# Side-chain changes in a nanobody designed against a Fulvivirga IPExxxVDY family protein

Target, an IPExxxVDY family protein from Fulvivirga (possibly one domain of it): MAQKRTKLVVDFDYDFILFGISSSVKFYKLAWAINNQLDLHLVRDADHIIEDKTACEQPFGMYTFRRESEGYKLYKNRSLSGENVYLLPEFIHFDYLLKTEVSLQSFSAQEMIKELKEIKWIEYIADLQVNTLKSRDNFLS

Starting nanobody (VHH): QLQLVESGGGLVQAGGSMRLSCAASRNIIDLLLGWHRQAPGKQRELVAKILDDAAFYADSVKGRFTISRDNTKNTVYLQMNSLKVEDTAVYYCAATDLQLYLIYWGQGTQVTVSS

Folding the sequences together gives this model.
Amino acid sequence: MAQKRTKLVVDFDYDFILFGISSSVKFYKLAWAINNQLDLHLVRDADHIIEDKTACEQPFGMYTFRRESEGYKLYKNRSLSGENVYLLPEFIHFDYLLKTEVSLQSFSAQEMIKELKEIKWIEYIADLQVNTLKSRDNFLS
Amino acid sequence: QLQLVESGGGLVQAGGSMRLSCAASRNIIDLLLGWHRQAPGKQRELVAKILDDAAFYADSVKGRFTISRDNTKNTVYLQMNSLKVEDTAVYYCAATDLQLYLIYWGQGTQVTVSS
Repeated sequence: MAQKRTKLVVDFDYDFILFGISSSVKFYKLAWAINNQLDLHLVRDADHIIEDKTACEQPFGMYTFRRESEGYKLYKNRSLSGENVYLLPEFIHFDYLLKTEVSLQSFSAQEMIKELKEIKWIEYIADLQVNTLKSRDNFLS
Repeated sequence: QLQLVESGGGLVQAGGSMRLSCAASRNIIDLLLGWHRQAPGKQRELVAKILDDAAFYADSVKGRFTISRDNTKNTVYLQMNSLKVEDTAVYYCAATDLQLYLIYWGQGTQVTVSS
């Protein structure tokens, strides 16, 4: 009986795509550029709060936009505390992280990368394989 | 506070050129700068905008107008070439602080294109 209720632990809701972005421009400038390129309305939202190993709250800057079946969050990877604490410590060389929650992916992560590469201020962008990230739970909610 | 003062408008014949200037009362380095226009009986519309070295244009002016900035003079420019009668409008300089969500407007300068 209990065996039928045991699912693969992959039942975590990682139904999103995460992009790592290297860019030397300020956070608000990148948000503006992404808005223009993708016709979005990312707006500065409340900080994304994560507890670190010492139970201290670590704030990360975040822009958000949601419409119908799409959700977008743009994060600053380095904590606003001024410490060397990262939202995605596995990839500290990314300055920013873009999370996308799109229920229909007729255009793939590759198509998103193609669009974002048109932004001259993006030096490098990569599709991060969320299911392989140790810190993937930092992006739930 | 940020004050914006436009200059350079006036009367020009169709096919001609004109350069608008907008002087800011303080540095503009981190601001989104733009030109908008309003023709009689119409809504104000975006003409061009620039942030750092990224410029964007309304379709109606692409290839004819160029927005530029000189941060050392705290000035933004609109070079208007191949002017058409339909470009007749009051042109407004705008500066947006994208961190504070504040928009500053100039008083406008009239551009009249005669046939």

The site combines a helical stretch of the target, including Tyr28, Lys29, Trp32 and Asn36, with loop residues such as Arg44, Lys120 and Trp121. It presents aromatic rings beside positively charged side chains, and all three complementarity-determining regions (CDRs) of the starting binder reach it. Numbering is sequential along each chain and follows no antibody scheme.

All structures and outcomes described here are computed predictions, and none has been checked by experiment. Each round makes one change to the working design, the highest-ranked sequence so far, and is judged against it.

## Round 1: D30G

With D30G in CDR1, the design ranks lower. Binder Asp30 forms salt bridges with target Lys26 and Lys29 and a backbone hydrogen bond with Tyr28. Glycine removes the charge and adds flexibility, either of which could matter, but the variant cannot be placed reliably on the target.

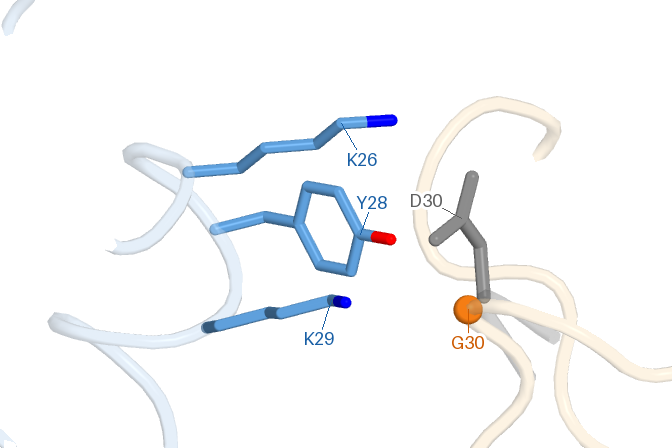
D30G laid onto the earlier pose, with the old side chain in gray, the new residue in orange and target Lys26, Tyr28 and Lys29 in blue. Here and below, any dashes link polar atoms that lie close in one sampled model; a bond that most other predictions lack is treated as absent in the text.

## Round 2: L51K

Predicted affinity decreases with L51K in CDR2. Binder Leu51 lies against target Lys29, Trp32 and Trp121. The variant's pose is uncertain, but a charged amine plausibly fits poorly between aromatic rings and beside another lysine.

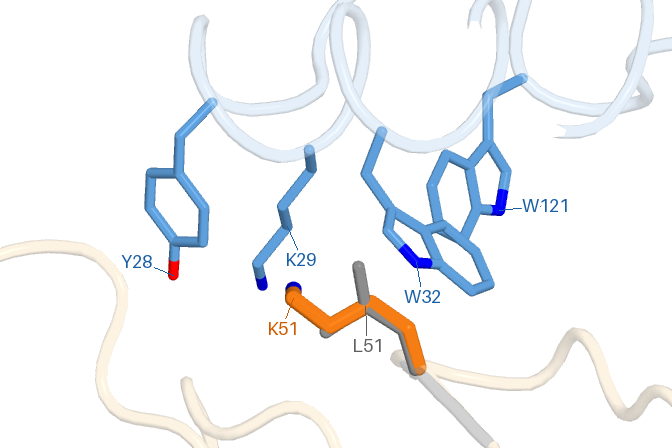
L51K superimposed on the earlier pose, with target Tyr28, Lys29, Trp32 and Trp121.

## Round 3: D52I

D52I in CDR2 weakens the modelled interaction. Binder Asp52 rests against target Lys29 and Trp121 and pairs its charge with the lysine. No dependable pose emerges for the variant, so the explanation is an inference: isoleucine offers nonpolar surface but cannot replace the salt bridge.

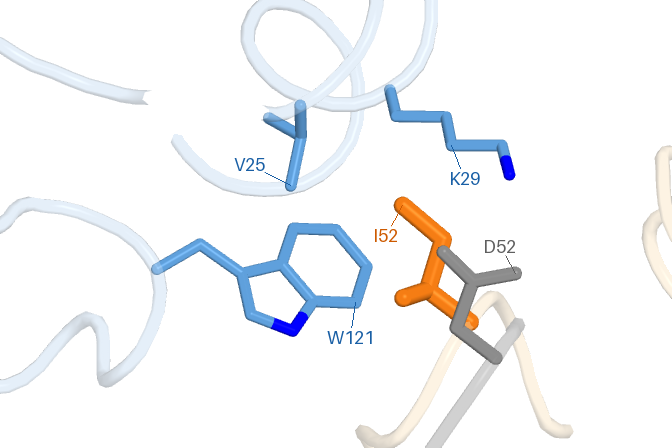
D52I overlaid on the earlier pose, with target Val25, Lys29 and Trp121.

## Round 4: L32V

The CDR1 change L32V ranks higher and enters the working design. Leucine and valine both contact target Trp32, so the contacts do not explain the gain. The shorter, β-branched valine may sit more comfortably against the ring or favor a suitable loop shape.

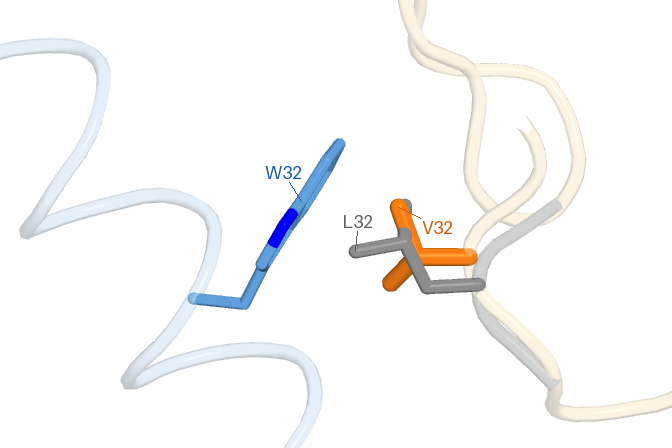
L32V beside target Trp32.

## Round 5: L51I

L51I causes a large decrease in predicted affinity. Binder Leu51 contacts target Lys29, Trp32 and Trp121, whereas the placement of isoleucine is unresolved. The residues match in size and are both hydrophobic, which suggests that the position of the branch matters here.

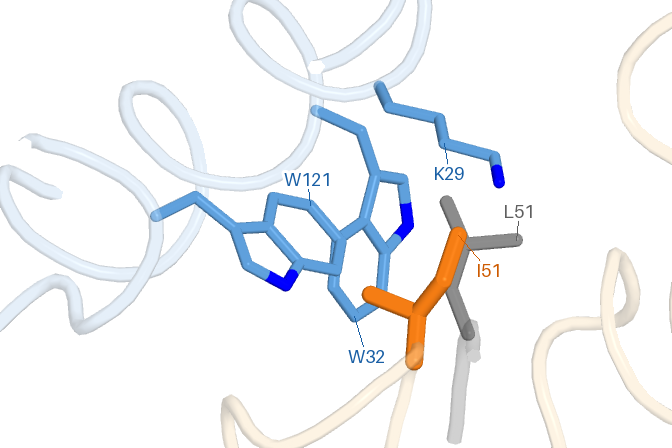
L51I with target Lys29, Trp32 and Trp121.

## Round 6: L51G

The L51G variant ranks far lower. Glycine removes the entire side chain that meets target Lys29, Trp32 and Trp121. An unfilled space and a looser CDR2 are plausible costs, although the complex is too uncertain to show either.

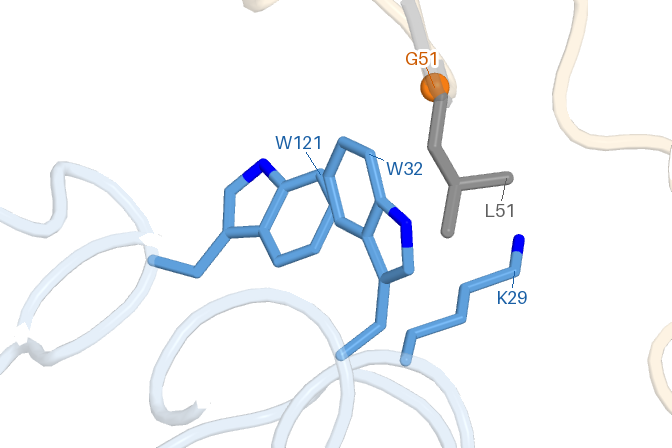
L51G laid onto the earlier pose, with target Lys29, Trp32 and Trp121.

## Round 7: D30Q

The modelled interaction gets weaker with D30Q. Binder Asp30 forms salt bridges with target Lys26 and Lys29, while glutamine only grazes Tyr28. Since glutamine is polar but neutral, the result suggests that hydrogen-bonding capacity cannot stand in for the negative charge.

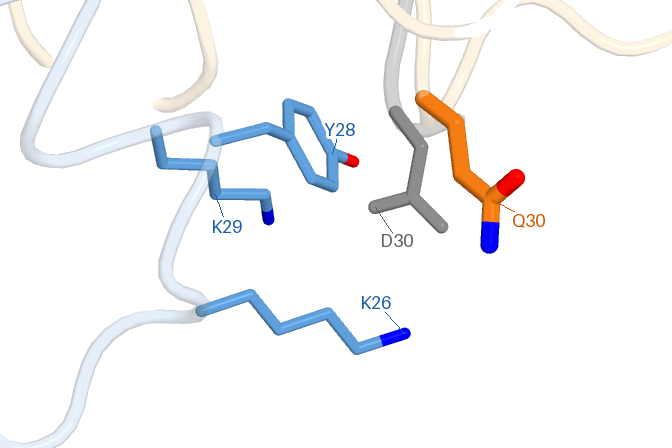
D30Q with target Lys26, Tyr28 and Lys29.

## Round 8: Q99F

Q99F in CDR3 leaves predicted affinity about the same, and the working design keeps Gln99. Either side chain lies against target Tyr28, and a salt bridge appears elsewhere, between binder Asp53 and target Lys120. Neither the aromatic pairing nor that added contact yields a clear net advantage.

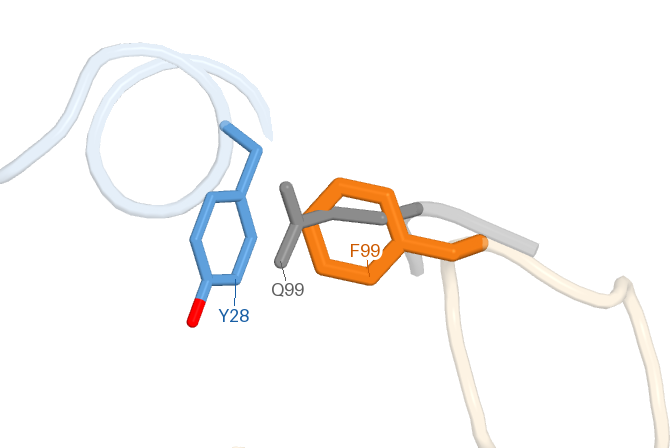
Q99F beside target Tyr28.

## Round 9: L51W

With L51W, the modelled interaction becomes much weaker. Leucine fits among target Lys29, Trp32 and Trp121, but the tryptophan variant has no trustworthy placement. Its large, rigid indole may need more room than this space offers.

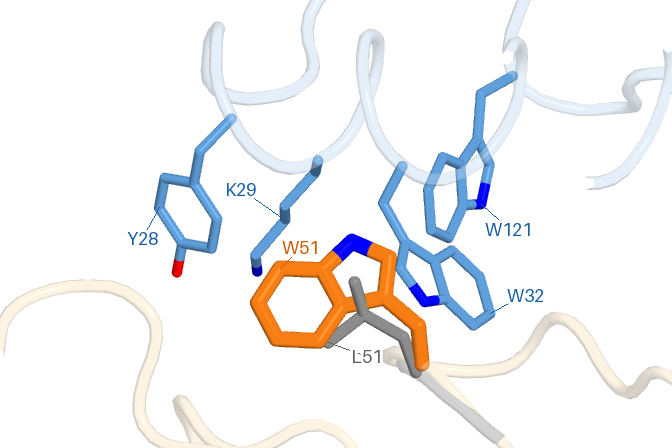
L51W superimposed on the earlier pose, with target Tyr28, Lys29, Trp32 and Trp121.

## Round 10: T96E

Predicted affinity increases with T96E in CDR3, which joins L32V in the working design. Neither threonine nor glutamate makes a consistent contact with the target, so direct interactions do not account for the result. The added negative charge might complement the site's lysines from a distance, or influence the conformation of CDR3.

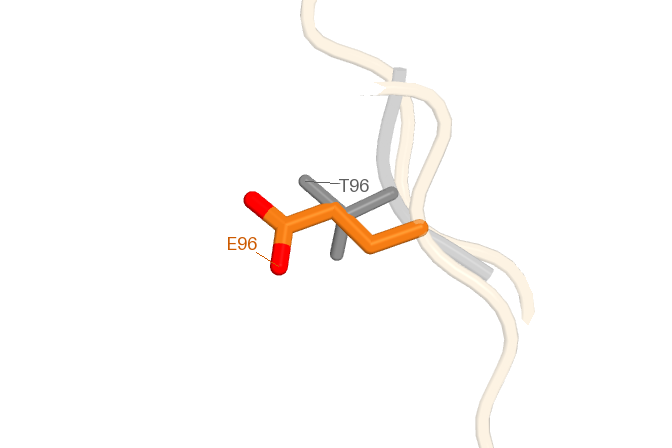
T96E, with no target residue near enough to be drawn.

## Round 11: D30Y

D30Y ranks lower than the working design. Binder Asp30 at this stage pairs with target Lys29. Tyrosine gives up that salt bridge for marginal contact with target Tyr28, and binder Gln99 also loses its packing against that ring. Glycine, glutamine and tyrosine differ widely in size, so the missing charge is their likeliest shared cost.

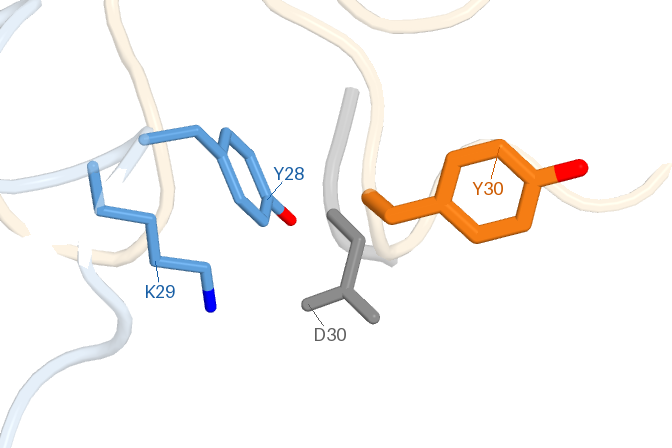
D30Y with target Tyr28 and Lys29.

## Round 12: A54L

A54L in CDR2 strengthens the modelled interaction and is carried forward with L32V and T96E. Before the change, binder Ala54 contacts only target Trp121. Leucine keeps that contact and extends to Trp32, Ala33 and Lys120. It probably fills space between the target's helix and loop, covering nonpolar surface that a methyl group leaves exposed.

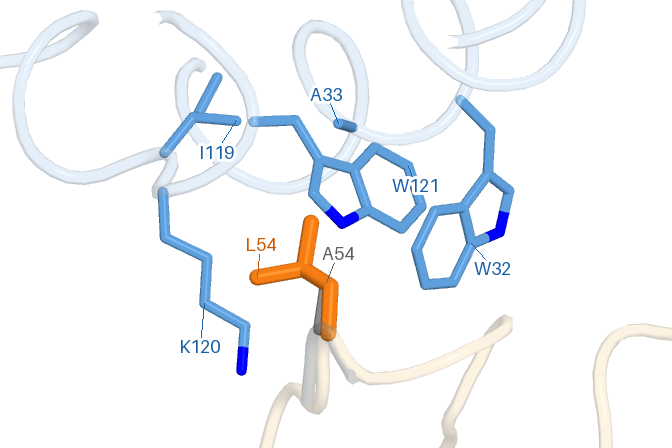
A54L with target Trp32, Ala33, Ile119, Lys120 and Trp121.

## Round 13: L51W

L51W, now in the presence of Glu96 and Leu54, ranks far lower. Tryptophan retains leucine's contacts with target Lys29, Trp32 and Trp121 and adds Tyr28. However, target Lys29 loses its salt bridge with binder Asp30 and its packing with binder Asp52, and binder Leu98 no longer rests on target Tyr28. The bulky ring appears to gain its own contact by disturbing those of its neighbors.

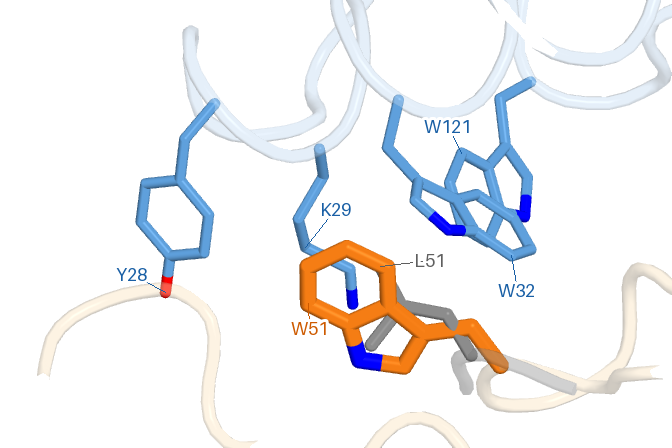
L51W with target Tyr28, Lys29, Trp32 and Trp121.

## Round 14: L54I

L54I decreases predicted affinity. Isoleucine still meets target Trp32, Lys120 and Trp121, but it loses leucine's contact with Ala33, as does binder Phe56. Branching nearer the backbone seems to give a poorer fit against this part of the helix.

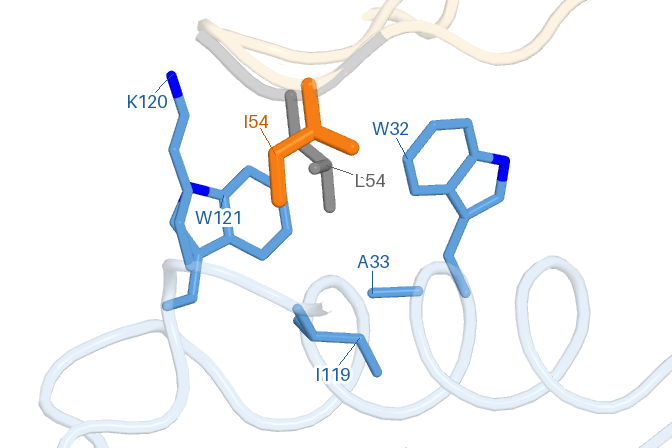
L54I with target Trp32, Ala33, Ile119, Lys120 and Trp121.

## Round 15: D53Q

The CDR2 change D53Q gives a weaker modelled interaction. Glutamine preserves the packing and backbone hydrogen bond with target Lys120, but loses aspartate's salt bridge to that lysine and its hydrogen bond to Trp121. The short carboxylate probably suits the position because it can engage the lysine and the tryptophan together.

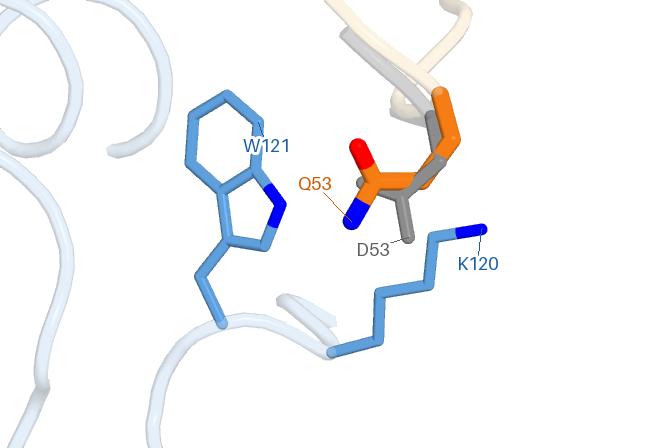
D53Q with target Lys120 and Trp121.

## Round 16: L54T

Predicted affinity decreases sharply with L54T. Threonine stays against target Trp32 and Trp121 and gains a hydrogen bond to the latter, but lacks leucine's contacts with Ala33 and Lys120. The new polar bond apparently cannot repay the lost packing. Together with alanine and isoleucine, this points to a need for both nonpolar bulk and reach.

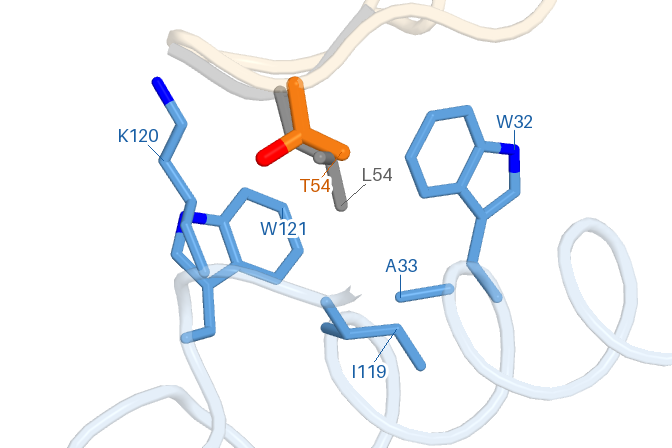
L54T with target Trp32, Ala33, Ile119, Lys120 and Trp121.

## Round 17: F56T

The design ranks far lower with F56T in CDR2. Binder Phe56 lies along the target helix, across Trp32, Ala33, Asn36 and Gln37, whereas threonine merely brushes Asn36. The loss probably reflects the broad surface that a ring covers and a small polar side chain cannot.

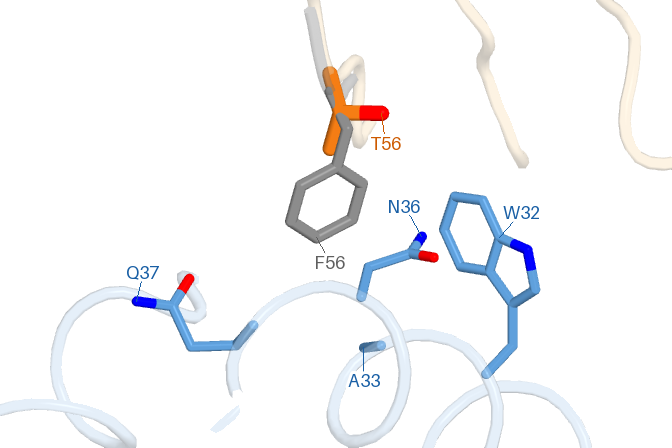
F56T with target Trp32, Ala33, Asn36 and Gln37.

## The design carrying L32V, A54L and T96E

The highest-ranked design is the working design from round 12: QLQLVESGGGLVQAGGSMRLSCAASRNIIDLVLGWHRQAPGKQRELVAKILDDLAFYADSVKGRFTISRDNTKNTVYLQMNSLKVEDTAVYYCAAEDLQLYLIYWGQGTQVTVSS

It ranks far higher than the starting nanobody, and its interface is predicted with confidence.

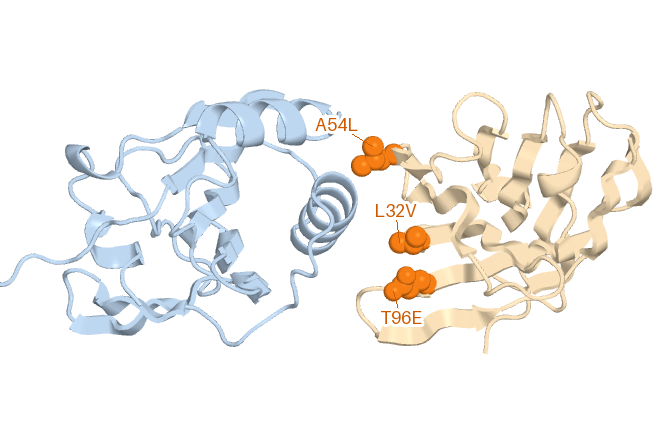
The whole final complex, with the target in pale blue, the binder in pale orange and the side chains changed by L32V, A54L and T96E as orange spheres.

## What the predictions favor against this target

The predictions favor closely fitted nonpolar side chains in CDR2 around target Trp32 and Trp121. Binder position 51 prefers leucine to every alternative tried, whether smaller, larger, charged or differently branched. Leucine is also preferred at 54, where it spans helix and loop, and phenylalanine at 56, where it covers the helix. Binder Val32, Lys49 and Leu98 add to the packing around target Trp32. Valine outranks leucine at 32, while the other two positions are not varied.

Around this core, the models favor aspartate at binder positions 30 and 52, facing target Lys29, and at 53, facing Lys120 and Trp121. Glutamate is preferred to threonine at 96 without an evident partner, and position 99 accepts glutamine or phenylalanine against target Tyr28.

The changes to avoid are neutral replacements for these aspartates, β-branched residues at 51 or 54, and small side chains at 51, 54 or 56. An added contact is not expected to improve binding when it costs the surrounding fit, as with tryptophan at 51 or threonine at 54.